The target is a copper chaperone from Acetobacteraceae.

Target sequence: MMRFTIENMNCGGCAKGVTATVKAADPSAEIEVQLDRKEITVSGGRTDSDALRGALQAAGWKAETAPA

Starting antibody Fv, with VH and VL each numbered sequentially: VH: EVQLVESGGGLVQPGGSLRLSCAASGFTLSDNWMNWVRQAPGKGLEWVGEIYPKSVESTTHYAESVKGRFTISRDDSKNSLYLQMNSLKTEDTAVYYCARDPPFYFGPGDEEELLAPWGQGTTVTVSS VL: DIVMTQTPLSLSVTPGQPASISCKSSQSLSFPQGYLFYNWVLQKPGQSPQRLIYEASKRDSGVPDRFSGSGSGTDFTLKISRVEAEDVGVYYCMQVDDGLTFGQGTKLEIK

In silico complex, binder last:
């Protein structure tokens, strides 16, 4: 289970964009979004935390790894 | 294959209540951003409210014109979306649509996952 | 609240001629790839709305290539290179943000 904070995820449209970014990087991943805390939890996929953070950042999301 | 069917419209008096239903087939409602949109006679499209997918805590959001009077809910076992309308006003008279806002996709993908169907609508008339 | 303003609100076009509809939002989306959140919807007479363009410029399935969308920031455009009789209806721009925001609609007619 991987956790990220995403500083610029502040609306429903942002949650759609983040979800799409995660699914594009790892179609097998399951994502949970806590929009009020600007956090996501990613599980069930094959992509490691650093690679997924990189994909989020490449798409323009200010994503940082959060403690497990 | 992907389809939305609205029902439950009818004639009600001001101050009354009505519950609309939207049955979905071909996709899982709880994985999608689902919306209610209405259209008053001779007018444009107006957003009513939205329910987020389970993955985003199924939170609901409403237009100011209906906040406190309308409630959106979802029954995952029936793959159905609902709009409970209370304290109805004449200005709530409209055709009501449910609409899927599909997830975005940045690469090659299943074209069916990008479908954004609208239902046929159900008519609500609020008149004394 | 974001306001979507369409121009013109009414358009009368000779068949075979081009048409262009402008949509301006009152604010740009401040997050990445905001253009992905802009759609065009067509409502033909007596029918339910149907999506025409998504992600600002991508045609939905079955939409003829005479329709094209473009734009970024706050300014978005729908163009029809050669209007046909079947294109009659009301065109709405739509933005996804905190819910769905629609423009006022542009009624396209054949003259």
């Amino acid at each position: 289970m991987m956790r990220f904070t995403i500083e610029n995820m502040n609306c429903g449209g942002c949650a759609k964009g983040v979800t799409a970014t995660v699914k594009a990087a790892d179609p097998s991943a399951e994502i949970e979004v806590q929009l009020d805390r600007k956090e996501i939890t990613v599980s069930g996929g094959r992509t490691d935390s650093d690679a997924l953070r990189g994909a989020l950042q490449a798409a323009g999301w200010k994503a940082e790894t959060a403690p497990a | 294959e992907v389809q939305l069917v609205e029902s439950g419209g009818g004639l009600v008096q001001p101050g009354g209540s009505l519950r609309l239903s939207c049955a979905a087939s071909g996709f899982t409602l709880s994985d999608n951003w689902m919306n209610w949109v209405r259209q008053a006679p001779g007018k444009g499209l107006e957003w009513v409210g939205e329910i987020y997918p389970k993955s985003v805590e199924s939170t609901t959001h409403y237009a100011e014109s209906v906040k406190g009077r309308f409630t959106i809910s979802r029954d995952d076992s029936k793959n159905s979306l609902y709009l409970q309308m209370n304290s109805l006003k004449t200005e709530d008279t409209a055709v009501y649509y449910c609409a899927r806002d599909p997830p975005f996709y940045f690469g090659p993908g299943d074209e069916e996952e990008l479908l954004a169907p609208w239902g046929q609508g159900t008519t609500v008339t609020v008149s004394s | 609240d974001i306001v979507m303003t369409q121009t013109p609100l009414s358009l009368s076009v000779t068949p075979g001629q081009p048409a262009s509809i402008s949509c301006k939002s009152s604010q740009s989306l401040s997050f990445p790839q905001g253009y992905l959140f802009y759609n065009w919807v067509l409502q033909k007479p007596g029918q339910s709305p149907q999506r025409l363009i998504y992600e600002a410029s991508k045609r939905d399935s079955g939409v003829p290539d005479r329709f094209s969308g473009s734009g970024s920031g706050t300014d978005f455009t729908l163009k029809i290179s050669r209007v046909e009789a079947e294109d009659v209806g009301v065109y709405y721009c739509m933005q996804v943000d905190d819910g769905l925001t629609f423009g006022q609609g542009t009624k396209l007619e054949i003259k």

Every structure and binding outcome here comes from computational prediction, and none has been measured.

## Mutant 1: VH 104

What happens with F to W at position 104 of VH, in CDR-H3?

Prediction: The mutant ranks higher than the starting design and becomes the parent sequence, the baseline for further substitutions. Phenylalanine lies against target K16 and A20, while tryptophan keeps only K16. Elsewhere, VH W33 gains target T19, VL Q33 gains target A59, and VL D97 forms a backbone hydrogen bond with target K16. The benefit may come from how the surrounding interface settles.

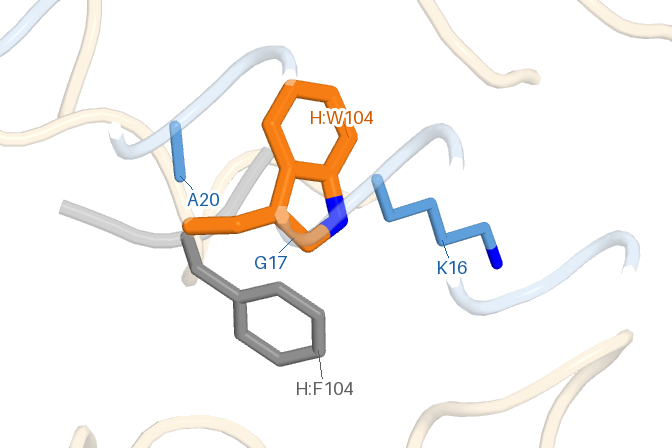
F to W at VH position 104, with the old side chain in gray, the new one in orange, and target K16, G17 and A20 in blue. Each close-up shows one of several predicted models, with close polar atoms joined by dashes; the text goes by what most predictions agree on, which may be fewer bonds.

## Mutant 2: VH 104, VL 31

How does W to F at VH position 104 fare alongside F to Y at VL position 31, in CDR-L1?

Prediction: It underperforms in silico. VH F104 touches target K16 and G17. VL Y31 keeps target C14 and adds C11, but gives up G13 and W61. The salt bridge from VH E50 to target K16 also disappears. These losses may outweigh a new hydrogen bond from VL Y35 to target T21.

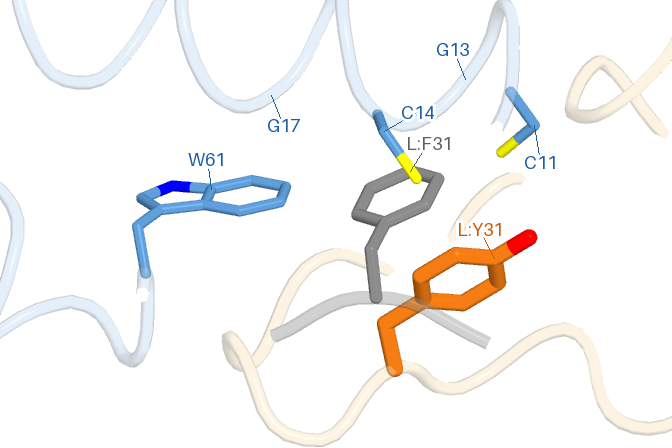
F to Y at VL position 31, beside target C11, G13, C14 and W61.

## Mutant 3: VH 104, VL 96 and 97

What if W to F at VH position 104 joins V to Y at position 96 and D to L at position 97 of VL, in CDR-L3?

Prediction: The modelled interaction gets weaker. VH F104 spreads across target K16, T19 and A20. VL position 96 trades packing against target K16 for a backbone hydrogen bond, and VL position 97 shifts its backbone bond from target K16 to G13. VH E50 again loses its salt bridge, but no single substitution can be blamed.

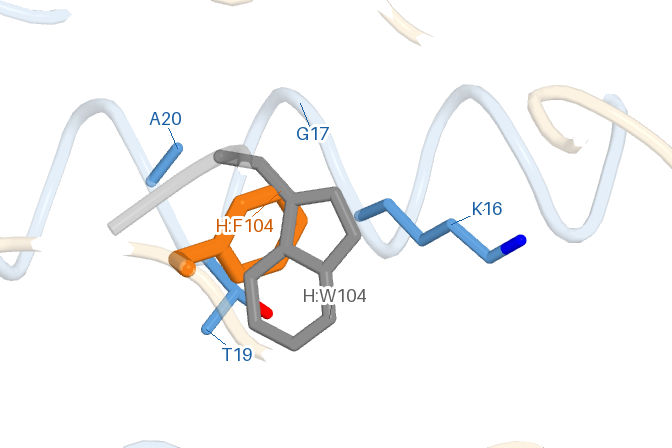
W to F at VH position 104, with target K16, G17, T19 and A20.

## Mutant 4: VH 101

What does D to G at position 101 of VH, in CDR-H3, do?

Prediction: This mutant is predicted to bind more weakly. Aspartate forms a salt bridge with target K16, whereas glycine makes no lasting contact. Losing the charge pair is the likely cost, though glycine may also loosen the loop.

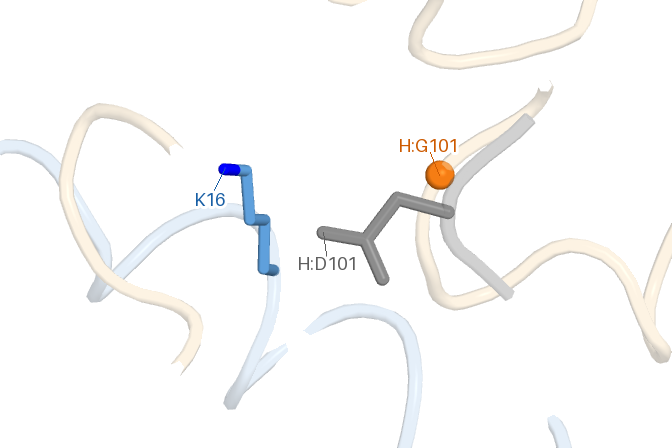
D to G at VH position 101, next to target K16.

## Mutant 5: VH 52 and 104

How does VH respond to Y to R at position 52, in CDR-H2, with W to F at position 104?

Prediction: The pair outperforms the parent sequence in silico and is carried forward. VH Y52 rests on target G12, while arginine only grazes G12 and L35. VH F104 adds target G17 and A20 to its K16 contact. VH W33 picks up target G12, and VH P102 gains a backbone hydrogen bond to target K16, although the VH E50 salt bridge goes.

With position 104 restored, arginine is the only difference from the starting design. Given how little it touches, its benefit is probably indirect.

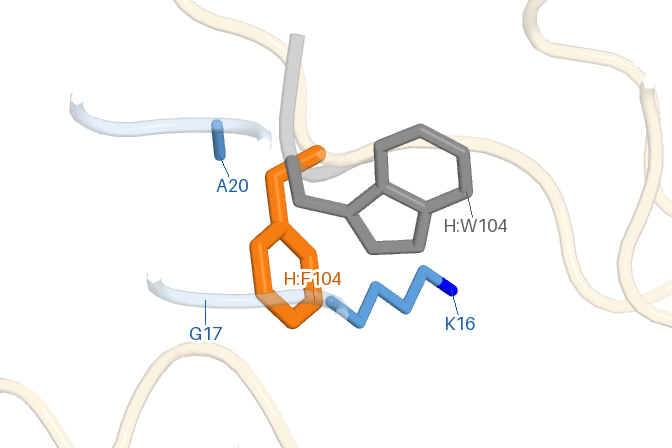
W to F at VH position 104, alongside target K16, G17 and A20.

## Mutant 6: VL 31

What about F to Y at position 31 of VL on its own?

Prediction: The substitution is computed to be unfavorable. Phenylalanine covers target C11, G13, C14 and W61, but tyrosine retains only the cysteines. The backbone bond from VH P102 to target K16 is also lost. In this setting, accommodating the hydroxyl may pull the ring away from target W61.

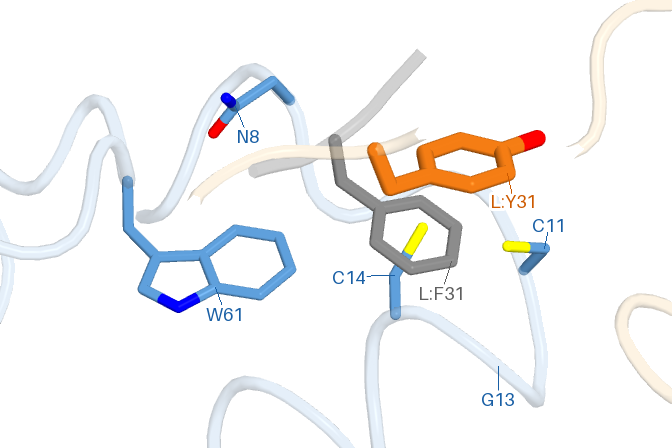
F to Y at VL position 31, among target N8, C11, G13, C14 and W61.

## Mutant 7: VH 52, VL 32

What follows from R to L at VH position 52 and P to W at VL position 32?

Prediction: The mutant ranks far lower. Leucine loses arginine's glancing contacts, and VH W33 lets go of target G12. VL W32 keeps proline's contacts with target G60 and W61 but loses A59. Proline's rigidity may help shape CDR-L1, though either substitution could be responsible.

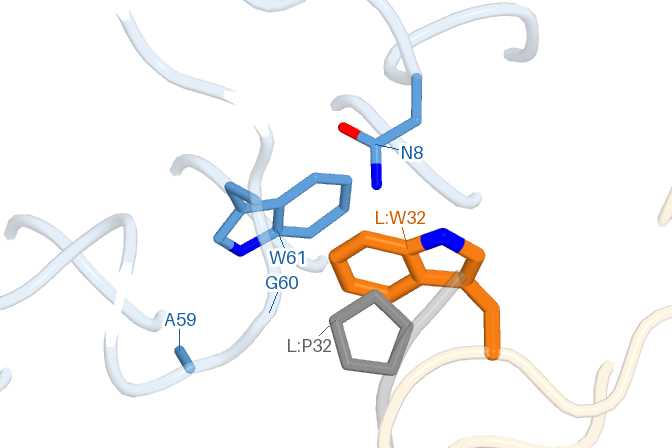
P to W at VL position 32, near target A59, G60 and W61.

## Mutant 8: VH 33

How does W to Q at position 33 of VH, in CDR-H1, turn out?

Prediction: Binding is predicted to be much weaker. Tryptophan spans G12, A15 and K16 on a target helix, and with glutamine the antibody cannot be placed reliably. A broad ring probably suits this surface of small residues and lysine's hydrocarbon stem in a way a flexible, polar side chain cannot.

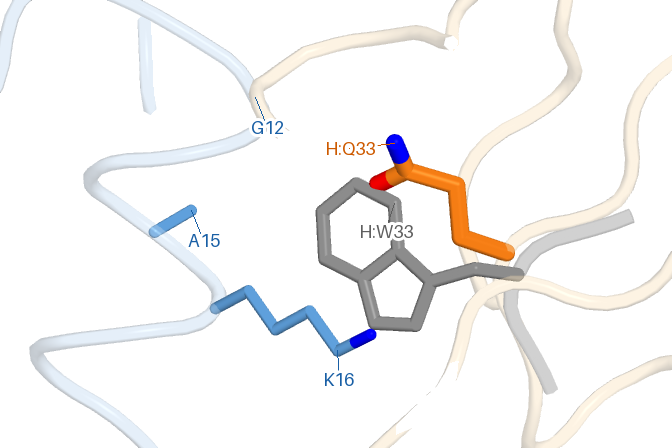
W to Q at VH position 33, overlaid on the parent's pose, with target G12, A15 and K16.

## Mutant 9: VH 107, VL 31 and 97

What comes of G to E at VH position 107, F to Y at VL position 31 and D to L at VL position 97?

Prediction: The modelled interaction gets stronger, and all three enter the parent sequence. VL Y31 keeps target C14 and W61 while hydrogen bonding to N10 and the backbone of N8. It leaves target C11 and G13, but VL L97 now covers C11 and preserves the backbone bond to G13. VH position 107 has no stable contact before or after.

Tyrosine alone is unfavorable in mutant 6, so its effect seems to depend on its company, perhaps on leucine taking over target C11.

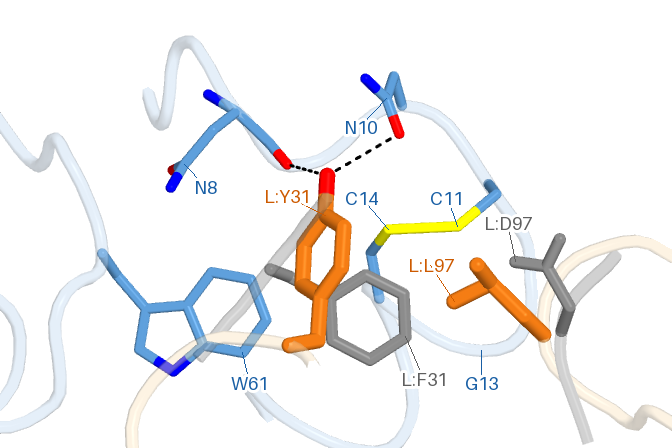
F to Y at VL position 31 and D to L at VL position 97, with target N8, N10, C11, G13, C14 and W61.

## Mutant 10: VH 55, VL 32 and 33

What happens when S to Y at VH position 55 accompanies P to N at position 32 and Q to Y at position 33 of VL?

Prediction: The trio underperforms by a wide margin in silico, and the antibody sits differently. In the parent, VH S55 and VL Q33 make backbone-to-backbone hydrogen bonds with target V33 and A59, respectively. Now VH Y55 lies on target G17, A59 and W61, while VL position 32 moves from target G60 and W61 to V33, which VL Y33 only brushes. The two loops have roughly exchanged patches.

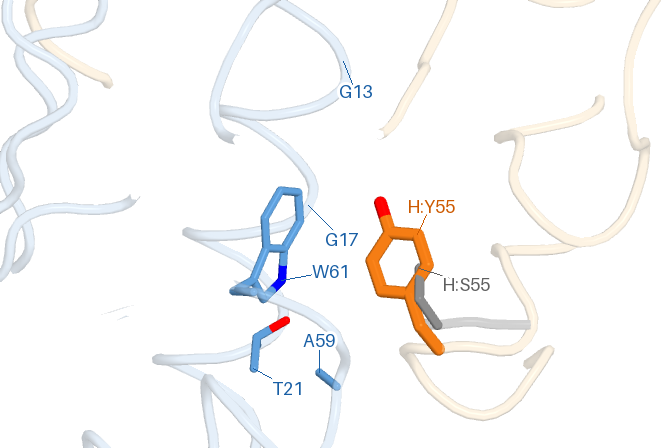
S to Y at VH position 55, with the parent overlaid on the new pose near target G17, A59 and W61.

## Mutant 11: VH 101 and 105

How do D to Y at position 101 and Y to K at position 105 of VH fare?

Prediction: Together they are computed to be strongly unfavorable, and no dependable bound arrangement emerges. The parent pairs VH D101 with target K16 and lays VH Y105 against target A20 and K23. Removing an acid and adding a positive charge plausibly suits these two lysines poorly.

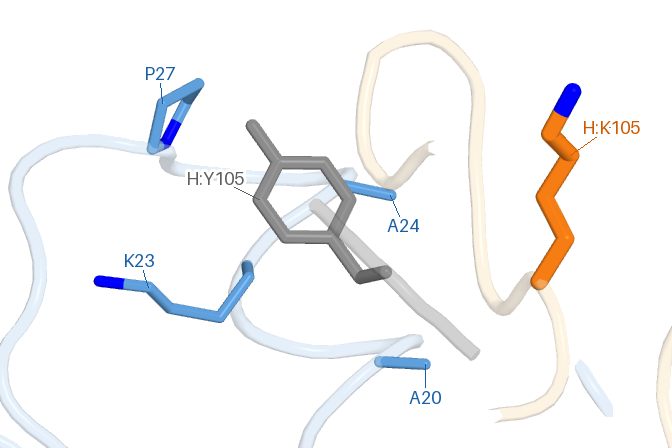
Y to K at VH position 105, overlaid on the parent's pose, with target A20, K23, A24 and P27.

## Mutant 12: VH 33, 54 and 57

What results from W to S at position 33, K to N at position 54 and E to D at position 57, all in VH?

Prediction: The modelled interaction gets much weaker. Serine loses tryptophan's hold on target G12, A15 and K16. VH position 54 skims target E32 either way, while VH position 57 leaves target Q34 and brings its negative charge near E32. Lost packing and repulsion may both contribute.

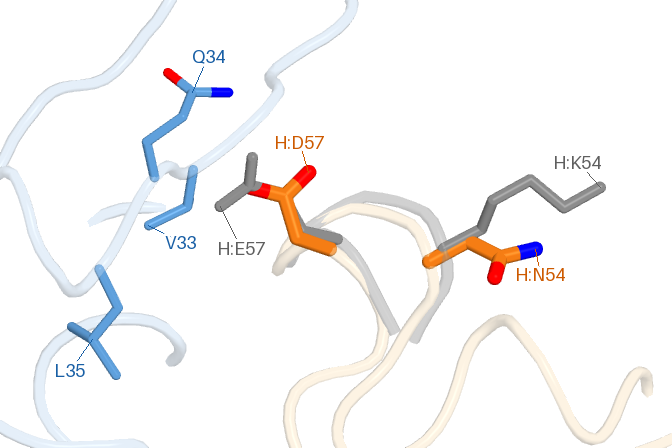
E to D at VH position 57 and K to N at VH position 54, beside target V33, Q34 and L35.

## Mutant 13: VH 57 and 103, VL 31

What about E to R at position 57 and P to Y at position 103 of VH, plus Y to L at VL position 31?

Prediction: This combination ranks lower. VH R57 keeps target Q34 and adds a salt bridge to E32, but VH Y103 loses proline's faint touch on target K16. VL L31 retains only target C14, dropping W61 and both of tyrosine's hydrogen bonds. The new charge pair apparently cannot offset the losses.

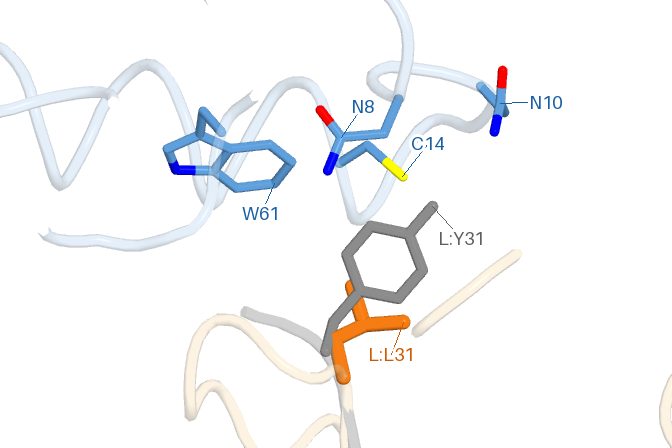
Y to L at VL position 31, with target N8, N10, C14 and W61.

## Mutant 14: VH 103, VL 31 and 98

How does P to D at VH position 103 combine with Y to T at position 31 and D to M at position 98 of VL?

Prediction: The mutant is predicted to bind far more weakly. VH position 103 still grazes target K16, and VL position 98 still meets target C11. The short VL T31 reaches only target W61, losing N8, N10 and C14. As in mutant 13, VH P102 loses its bond to target K16, so replacing the neighboring proline may also disturb CDR-H3.

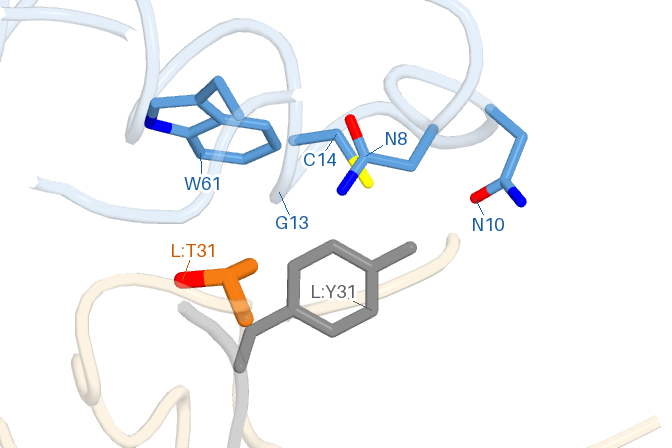
Y to T at VL position 31, near target N8, N10, C14 and W61.

## Mutant 15: VH 56 and 105, VL 35

What if V to D at position 56 and Y to S at position 105 of VH come with Y to K at VL position 35?

Prediction: The result ranks far below the parent sequence, with no reliable placement on the target. In the parent, VH V56 meets target V33, VH Y105 covers target A20 and K23, and VL Y35 lies over target G17, A20 and W61. Small polar or charged replacements probably match these largely nonpolar contacts poorly.

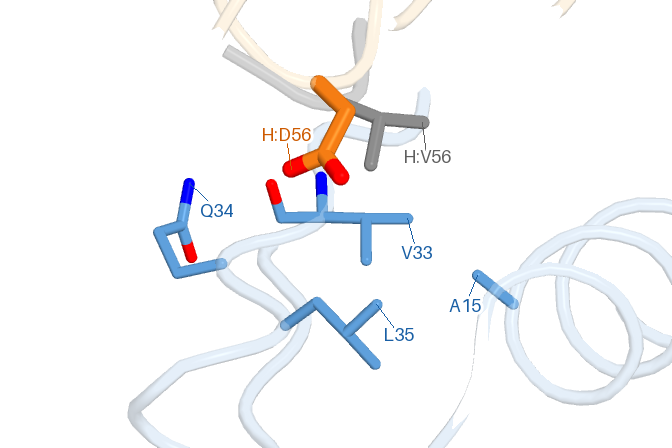
V to D at VH position 56, with target A15, V33, Q34 and L35.

## Mutant 16: VH 33 and 105

What do W to D at position 33 and Y to Q at position 105 of VH do?

Prediction: They underperform in silico. VH D33 loses target G12 and A15 and only just reaches K16, while VH Q105 leaves target A20 and K23. Losing two aromatic surfaces is the likely cost. New packing by VH R52, V56 and F106 may explain why the drop is smaller than in mutant 8.

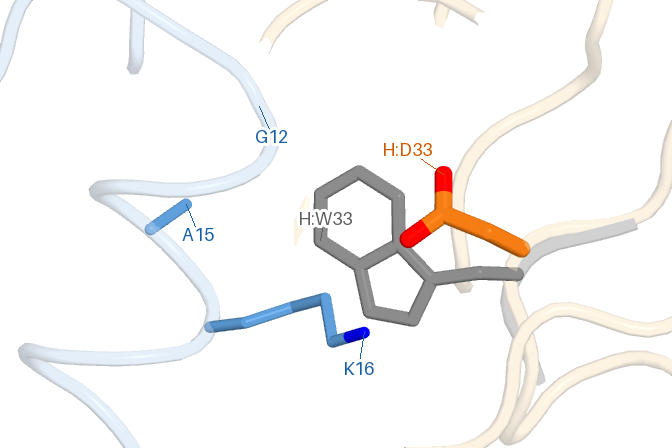
W to D at VH position 33, beside target G12, A15 and K16.

## Mutant 17: VH 57, VL 33

How do E to L at VH position 57 and Q to W at VL position 33 play out?

Prediction: The pair is computed to be unfavorable. Leucine adds target E32 to its Q34 contact, and tryptophan adds target C14 and W61. However, the backbone bond to target A59 disappears, VL Y31 loses target W61, and VL P32 loses target G60. The large ring may gain its contacts at its neighbors' expense.

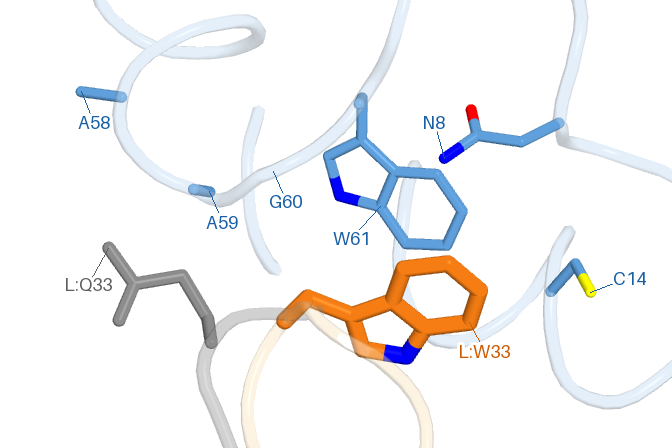
Q to W at VL position 33, among target C14, A59, G60 and W61.

## Mutant 18: VL 35

What happens with Y to F at position 35 of VL, in CDR-L1?

Prediction: The mutant is predicted to bind more tightly, and the substitution is kept. The ring stays on target G17, A20 and W61 but loses its hydrogen bond to T21, while VL Q33 gains target G60. A hydroxyl must shed water to enter an interface, and this bond may not repay that cost.

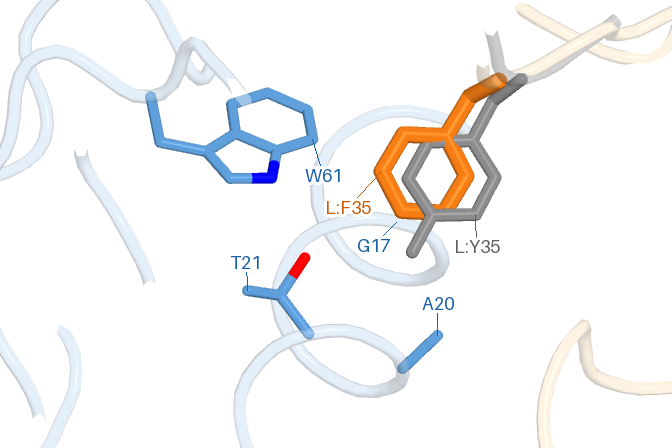
Y to F at VL position 35, with target G17, A20, T21 and W61.

## What the predictions favor

Mutant 18 is the best design overall and ranks far higher than the start. VH carries Y to R at position 52 and G to E at position 107. VL carries F to Y at position 31, Y to F at position 35 and D to L at position 97.

Final sequence: VH: EVQLVESGGGLVQPGGSLRLSCAASGFTLSDNWMNWVRQAPGKGLEWVGEIRPKSVESTTHYAESVKGRFTISRDDSKNSLYLQMNSLKTEDTAVYYCARDPPFYFEPGDEEELLAPWGQGTTVTVSS VL: DIVMTQTPLSLSVTPGQPASISCKSSQSLSYPQGFLFYNWVLQKPGQSPQRLIYEASKRDSGVPDRFSGSGSGTDFTLKISRVEAEDVGVYYCMQVLDGLTFGQGTKLEIK

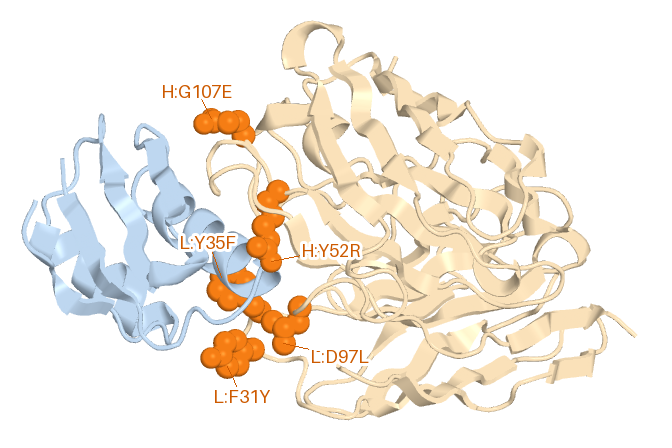
The final complex, with the target in pale blue, the binder in pale orange and side chains that differ from the start as orange spheres.

The predictions favor aromatic rings against the target's glycine- and alanine-rich helix: tryptophan at VH 33 over target G12, A15 and K16, and phenylalanine at VL 35 over target G17, A20 and nearby W61. VH F104 and Y105 extend that cover, and an acid at VH 101 pairs with target K16. Around the target's cysteines, VL Y31 and L97 are favored as part of a set with VH E107. Arginine is preferred at VH 52 despite little direct contact.

The modelled results argue against removing the acid at VH 101 or replacing the central rings with smaller polar or charged side chains. Less certainly, since these changes come in combinations, they favor keeping VH V56 nonpolar, retaining the prolines at VH 103 and VL 32, and avoiding bulky rings at VH 55 and VL 33. An extra hydrogen bond or salt bridge is not enough by itself to earn a higher rank against this target.